Biochemist: The target is a toxin, with this sequence: MPVKARTVRLTPLAEADLEAIWAYTYERWSLGQAERYIGELSTAFERLARRESVGWPSRAGGNYSRYLVGSHVVFYRETTETLDVIRVLHQRMDVDRHL

The starting binder is a nanobody, numbered sequentially along its chain: EVQLVESGGGLVQPGRSLTLSCAASGFSIDDYASGWYRQAPGKQRELVAAIVNIVKLYADSVKGRFTISRDNAKNSIYLQMNSLRPEDTALYYCAARDLDNVGQLYWGQGTQVTVSS

Backbone model:
């Protein structure tokens, strides 16, 4: 029996993070390069949802895992049916101040 | 042959709604970035809304009023425009870009939206 693919969901904060990344990349390089980078992030979400990629779970017993894509860290949680993207933060950002 | 064909434009009163459709052929919208752009008289063409997979981007002037969506089975993208204002009057274009070829952008012919009393 084939395993049902998990649905990727974005929290409102993750949506805002991605929109900010898109706008920043567009301003700095080009709309096309921004679209490509957002595509890479979105592909990473789908690979995590299919368990083709595996992130790093929180050491402190937090309810999230981390996965690096380009210059950003994807913070996510899993259920049996979903992959929930919590935040997408630049890799040099202070995580404690932004989670 | 890559083609984008817009439809759904027209003349509407302020506060009304309109749905634009863009049918794509010659490629799968799954593999492309897609969006809606508009050009008002005397202004430069501007991005209205864009979509890459499940990630969406909106111009500030349309947030909360416009919604972009895709239907992969129909190979189409849509723009739902609610609470229309006279300043939304423009020629609206559908566009798509191959994510693997960043320089290749395809445009439709445009559909006119006019919001007037």
């Amino acid at each position: 029996m084939p395993v049902k693919a998990r649905t990727v969901r974005l929290t409102p904060l993750a949506e805002a993070d991605l929109e900010a990344i898109w706008a920043y990349t567009y301003e700095r390089w080009s709309l096309g390069q921004a679209e490509r980078y957002i595509g890479e992030l979105s592909t990473a979400f789908e690979r995590l949802a299919r368990r083709e990629s595996v992130g790093w779970p929180s050491r402190a017993g937090g309810n999230y895992s981390r996965y690096l894509v380009g210059s950003h860290v994807v913070f996510y949680r899993e259920t049996t049916e979903t992959l929930d993207v919590i935040r997408v933060l630049h890799q040099r950002m202070d995580v404690d101040r932004h989670l | 042959e890559v083609q984008l064909v817009e439809s759904g434009g027209g003349l509407v009163q302020p506060g009304r709604s309109l749905t634009l459709s863009c049918a794509a052929s010659g490629f799968s919208i799954d593999d492309y970035a897609s969006g809606w752009y508009r050009q008002a008289p005397g202004k430069q063409r501007e991005l209205v809304a864009a979509i890459v997979n499940i990630v969406k981007l909106y111009a500030d002037s349309v947030k909360g009023r416009f919604t972009i969506s895709r239907d992969n089975a129909k190979n189409s993208i849509y723009l739902q425009m609610n609470s229309l204002r006279p300043e939304d009057t423009a020629l609206y274009y559908c566009a798509a870009r191959d994510l693997d070829n960043v320089g290749q952008l395809y445009w439709g012919q445009g559909t006119q939206v006019t919001v007037s009393s």

Structural biologist: All the structures are predictions, and every binding outcome is inferred from them rather than measured.

Biochemist: The first trial changes the binder's V to I at position 102, in CDR3. What happens?

Structural biologist: Predicted binding is improved. Valine rests against the target's G32 and R36, and isoleucine keeps both while also reaching Q33. Its extra carbon probably covers more of the helix surface beside the glycine, which has no side chain in the way. This variant becomes the template, the best design so far, on which further substitutions are made.

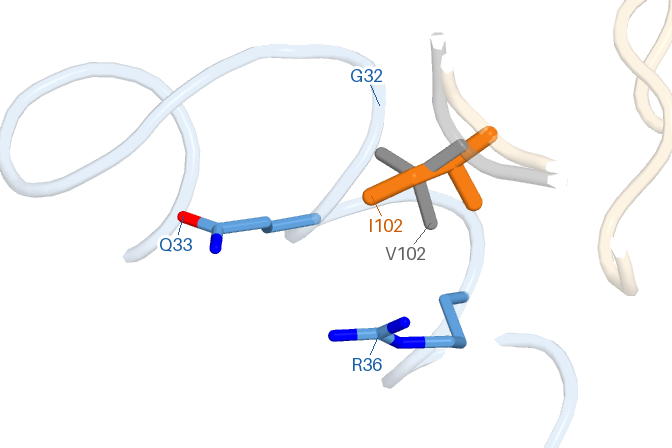
V to I at position 102, with the old side chain gray, the new one orange, and target residues G32, Q33 and R36 blue. Throughout, dashed lines are the polar contacts of just the one model drawn; only those that persist from model to model count as bonds in the text.

Biochemist: What about A to V at position 50 and N to D at 53, both in CDR2, with R to K at 97 in CDR3?

Structural biologist: The calculation strongly disfavors them, and gives no reliable binding geometry. In the template, A50 touches target W22, N53 hydrogen-bonds to target S42 and E46, and R97 forms a salt bridge with target E35. Valine might crowd the tryptophan, and aspartate might repel E46, but the three effects cannot be separated.

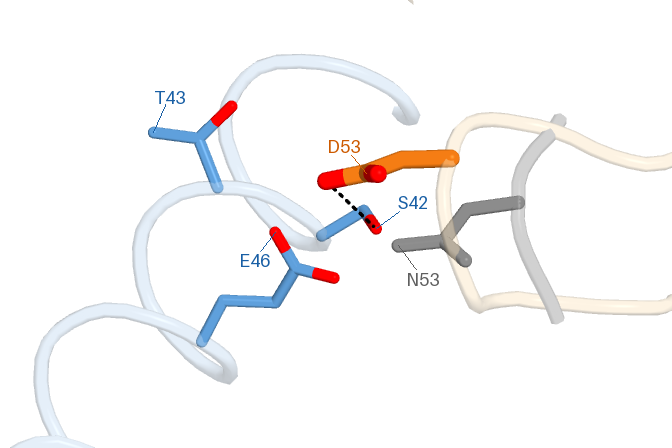
N to D at position 53, with target residues S42, T43 and E46.

Biochemist: Next come S to M at position 34 in CDR1, and V to I at 52 and L to Y at 57 in CDR2.

Structural biologist: The modelled interaction gets stronger, and all three enter the template. Position 57 trades target E19 for A23 and Y26 while keeping W22, so an aromatic ring now lies among two of the target's own. Position 52 still touches target W22, E35 and I38, and neither residue at 34 makes a consistent contact. Tyrosine is a plausible contributor, though this trial does not isolate it.

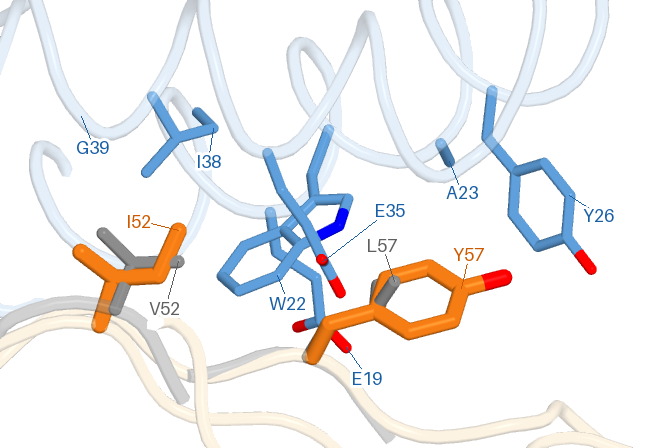
V to I at position 52 and L to Y at 57, with target residues including W22, A23, Y26, E35 and I38.

Biochemist: How does N to Y at position 53 fare alongside R to I at 97?

Structural biologist: This is a far poorer predicted binder, and its placement on the target is uncertain. Isoleucine cannot replace arginine's charge pairing with target E35, and tyrosine may be too bulky where asparagine bonded to target S42 and E46. Either or both could be responsible.

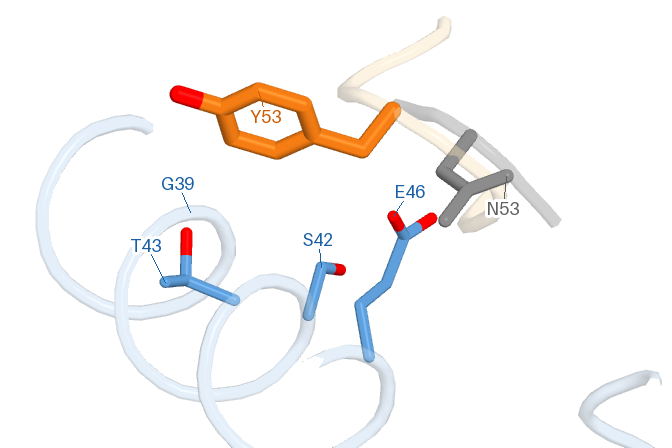
N to Y at position 53, with target residues G39, S42, T43 and E46.

Biochemist: And R to K at position 97 alone?

Structural biologist: Predicted binding is greatly reduced. Lysine keeps the salt bridge to target E35 but loses contact with G32. Elsewhere, binder Y37 leaves target L31, and binder Y58 loses a backbone hydrogen bond to target E19. Positive charge is apparently not enough, and arginine's broad, flat end may help seat the whole nanobody.

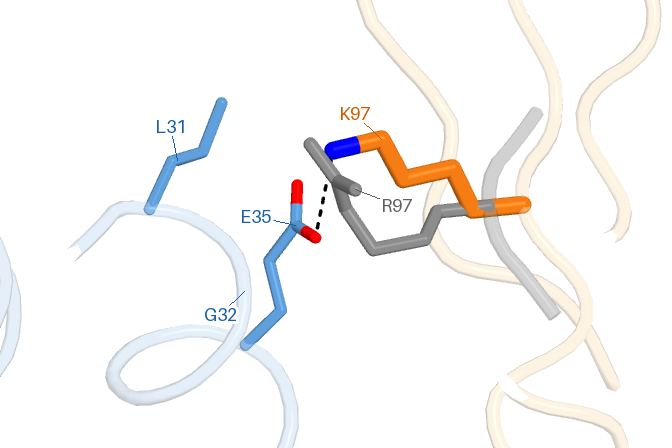
R to K at position 97, with target residues L31, G32 and E35.

Biochemist: What does I to V at position 102 do in this template?

Structural biologist: The modelled interaction gets weaker. Isoleucine touches target G32, Q33 and R36, whereas valine here holds no lasting contact. That agrees with the first trial and suggests the extra reach matters, so isoleucine stays.

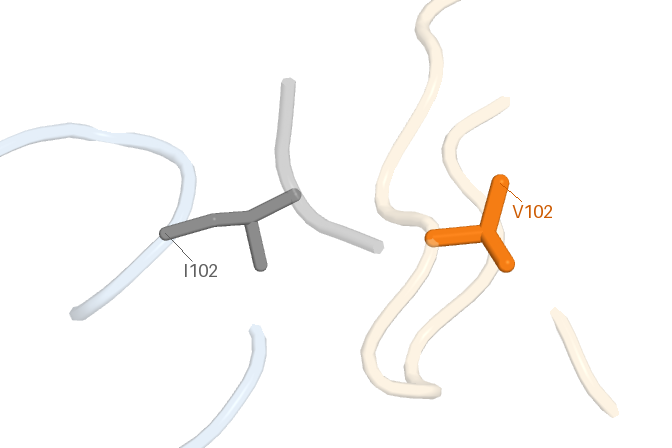
I to V at position 102, with the old binder laid onto the new pose and no target residue near enough to draw.

Biochemist: Suppose I to V at position 102 comes with N to Q at 53.

Structural biologist: The pair is computed to be unfavorable. Valine again falls out of steady contact, and binder R97 no longer touches target G32. The longer glutamine lies against target S42 without asparagine's hydrogen bonds to S42 and E46. Since valine alone already carries a cost, glutamine's share is unclear.

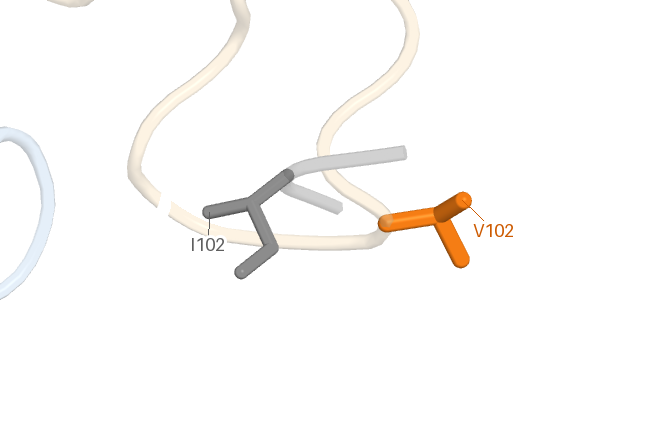
I to V at position 102, with the old binder superimposed on the new pose and no target residue within drawing range.

Biochemist: What about I to V at position 51, in CDR2?

Structural biologist: Predicted binding is essentially unchanged. Both side chains only graze target W22, so removing a carbon probably alters little at the interface. The template keeps isoleucine.

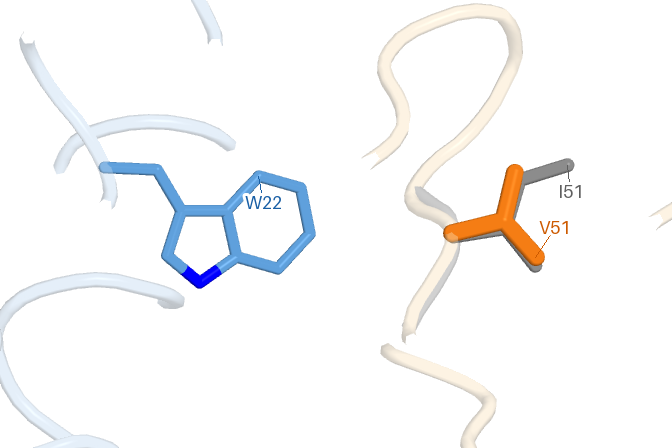
I to V at position 51, with target residue W22.

Biochemist: Now take I to Y at position 52, V to M at 55, also in CDR2, and I to W at 102.

Structural biologist: The combination is computed to be highly unfavorable, with no dependable picture of the complex. In the template, I52 and V55 share target W22 and I38, V55 also meets target L18, and I102 lies by target G32. Enlarging all three may overfill a close fit, but no single substitution can be blamed.

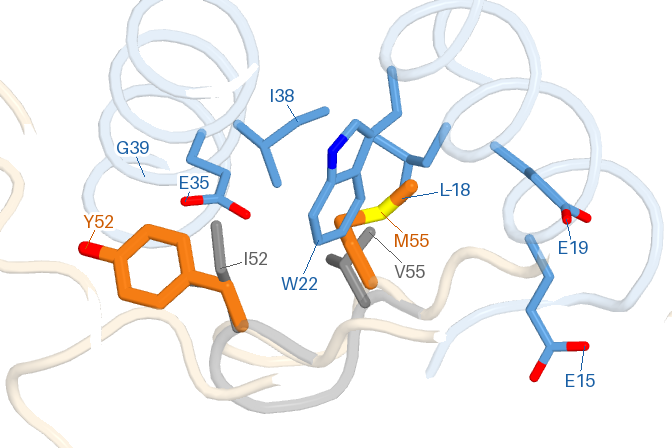
V to M at position 55 and I to Y at 52, laid onto the earlier design's pose, with target residues including L18, W22, E35 and I38.

Biochemist: What follows from I to V at position 52 with G to D at 103, in CDR3?

Structural biologist: This is a better predicted binder, and it becomes the template. The contacts do not explain why. Valine touches the same target residues as isoleucine, W22, E35 and I38, and position 103 has no stable partner before or after. Binder N53 now rests against target S42 instead of hydrogen-bonding to it, and binder Y58 loses its backbone bond to target E19. Neither substitution can take the credit alone.

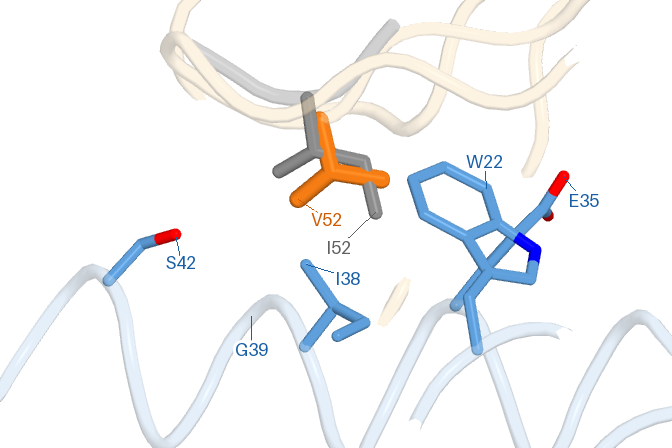
I to V at position 52, with target residues including W22, E35 and I38.

Biochemist: From there, what does V to M at position 52 do?

Structural biologist: The modelled interaction gets much weaker. Methionine keeps target W22 and I38 but exchanges E35 for G39. New hydrogen bonds, from binder N53 to target S42 and from the backbone of binder L99 to target R36, do not compensate. The site seems to suit a compact side chain better than a long, flexible one.

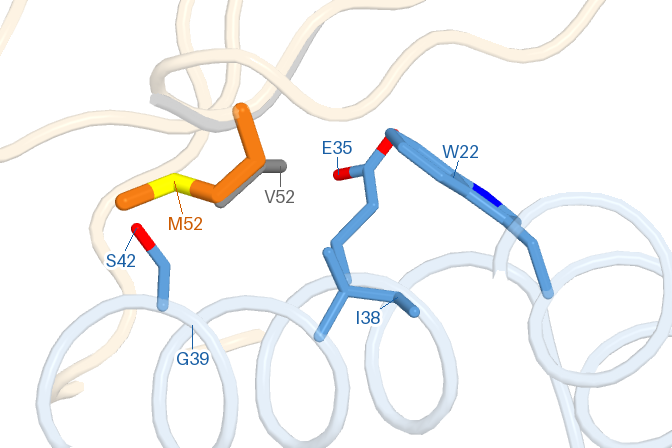
V to M at position 52, with target residues including W22, E35, I38 and G39.

Biochemist: How about I to L at position 54 in CDR2, Y to R at 57, and Q to A at 104 in CDR3?

Structural biologist: Predicted binding is sharply reduced. Position 54 still meets V8 and L10 on the target's strand, and 104 has no regular contact either way. Arginine keeps tyrosine's target neighbors and adds E19, while binder L47 loses target L31. The contacts explain little, though arginine may match the aromatic surface less well, or leucine may fit the strand less closely.

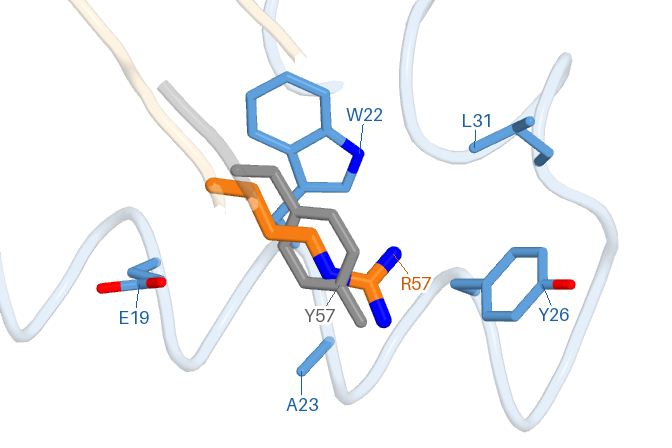
Y to R at position 57, with target residues E19, W22, A23, Y26 and L31.

Biochemist: Another trial combines N to Q at position 53, V to I at 55, and Y to L at 57.

Structural biologist: The calculation disfavors it. Glutamine gains hydrogen bonds to target S42 and T43, but position 55 exchanges target W22 for S42, and position 57 gives up target A23 and Y26 for E19 and I38. Binder A50 and V52 also lose target W22, and binder I54 loses target L10. The added polar bonds may not repay the disturbed hydrophobic fit.

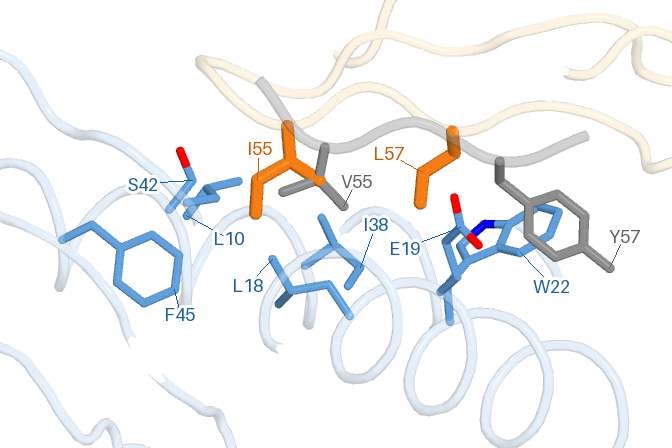
V to I at position 55 and Y to L at 57, with target residues including L18, E19, W22, I38 and S42.

Biochemist: And Y to L at position 57 with I to T at 102?

Structural biologist: That makes a much poorer predicted binder. Leucine touches target E19 and W22 but misses A23 and Y26, while the smaller, more polar threonine keeps target G32 and R36 but misses Q33. Reduced coverage of both target helices is a likely cause.

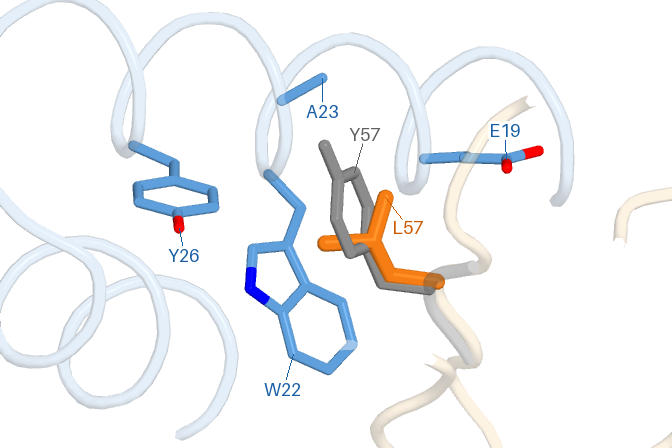
Y to L at position 57, with target residues E19, W22, A23 and Y26.

Biochemist: What if I to L at position 54 and Y to R at 57 come with I to V at 102?

Structural biologist: The set is heavily disfavored by the calculation. Leucine retains target V8 and L10, and arginine again adds target E19 as binder L47 loses target L31. Valine at 102 lacks target Q33, and binder V52 loses target E35. The substitutions at 54 and 57 appear only together, so their costs remain entangled.

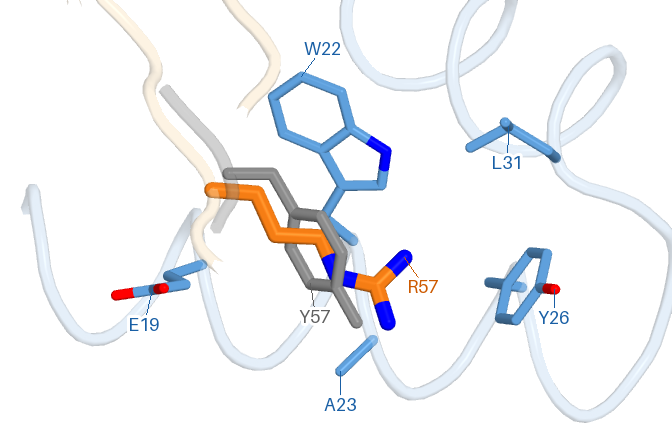
Y to R at position 57, shown with target residues E19, W22, A23, Y26 and L31.

Biochemist: How does V to L at position 52 compare with the template?

Structural biologist: Predicted binding is reduced. Like methionine, leucine keeps target W22 and I38 but shifts from E35 to G39, and hydrogen bonds regained elsewhere do not offset the change. Leucine is the same size as isoleucine, which kept E35, so branching next to the backbone probably matters here.

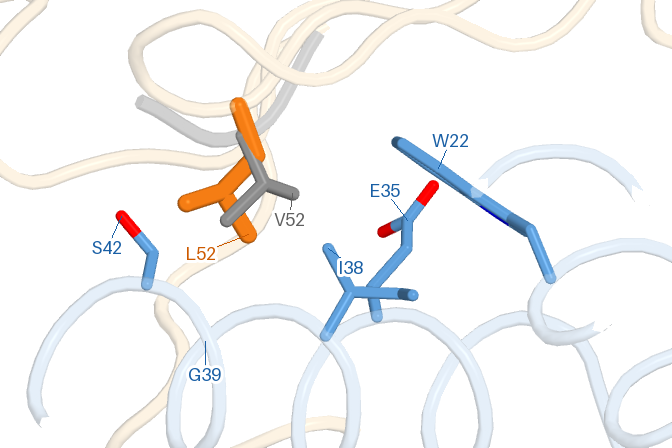
V to L at position 52, with target residues including W22, E35, I38 and G39.

Biochemist: What about A to N at position 33 in CDR1, with K to Y at 56 in CDR2?

Structural biologist: The modelled interaction gets far weaker, and the binder cannot be placed with confidence. In the template, A33 sits against target E35, the partner of binder R97, while K56 only brushes target W22. Asparagine might crowd that salt bridge, but an effect of the tyrosine cannot be excluded.

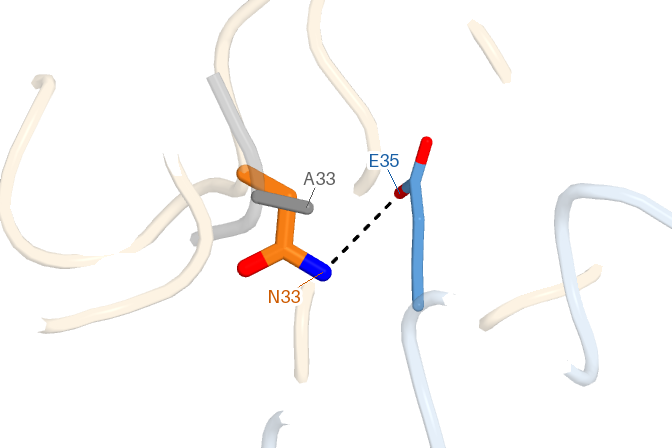
A to N at position 33, with target residue E35.

Biochemist: Consider Y to L at position 57 together with R to H at 97.

Structural biologist: They are computed to be very unfavorable. Histidine, shorter and usually neutral, replaces the salt bridge to target E35 with a hydrogen bond. Leucine leaves target A23 and Y26 for L18, E19 and I38. Target W22 now meets the binder's framework residues Y37 and L47 instead of A50 and V52, which suggests that the interface has shifted.

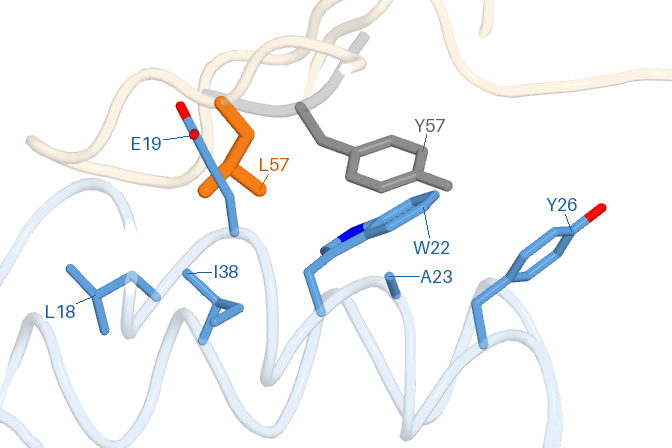
Y to L at position 57, with target residues L18, E19, W22, A23, Y26 and I38.

Biochemist: And N to H at position 53?

Structural biologist: Predicted binding is about the same. Histidine stays against target S42 and adds a hydrogen bond to it, perhaps gaining little because water can bond to that serine too. The template keeps asparagine.

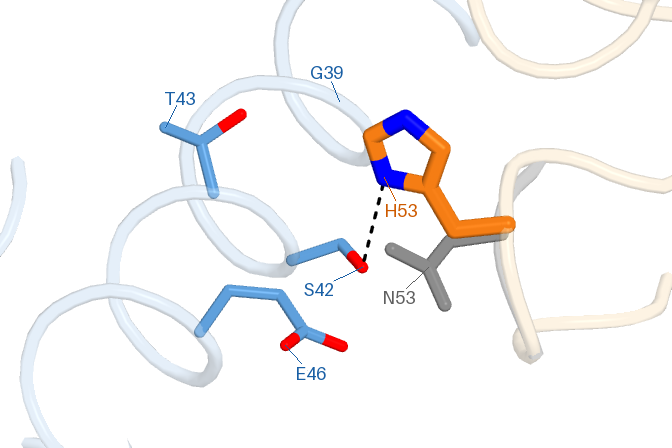
N to H at position 53, with target residues G39, S42, T43 and E46.

Biochemist: Which design ranks highest overall?

Structural biologist: The current template, a far better predicted binder than the start, with a confidently modelled interface. It carries S to M at position 34, L to Y at 57, V to I at 102 and G to D at 103. Its sequence is: EVQLVESGGGLVQPGRSLTLSCAASGFSIDDYAMGWYRQAPGKQRELVAAIVNIVKYYADSVKGRFTISRDNAKNSIYLQMNSLRPEDTALYYCAARDLDNIDQLYWGQGTQVTVSS

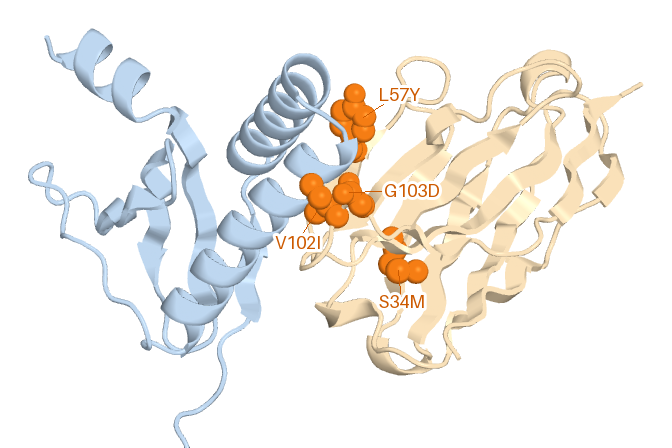
The whole final complex, with the target pale blue, the binder pale orange, and side chains that differ from the start as orange spheres.

Biochemist: So what does this target want from a binder?

Structural biologist: The predictions favor a close hydrophobic fit around target W22 and I38. The binder supplies it with small A50, compact V55, and valine or isoleucine at 52, while aromatic Y57 extends it to target A23 and Y26. They also favor arginine at 97, paired with target E35, and isoleucine at 102, covering target G32, Q33 and R36.

Around these, binder A33 and L99 flank target E35, binder Y37 and L47 meet target L31, and binder I54 reaches the target's strand, though none of these is varied alone. Position 53 accepts asparagine or histidine beside target S42. Binder M34 and D103 are carried along without a clear interface role.

The calculations argue against lysine at 97, methionine or leucine at 52, and valine at 102. Combinations that remove Y57 or enlarge several close-fitting side chains are also disfavored, and extra hydrogen bonds are not expected to make up for a poorer fit.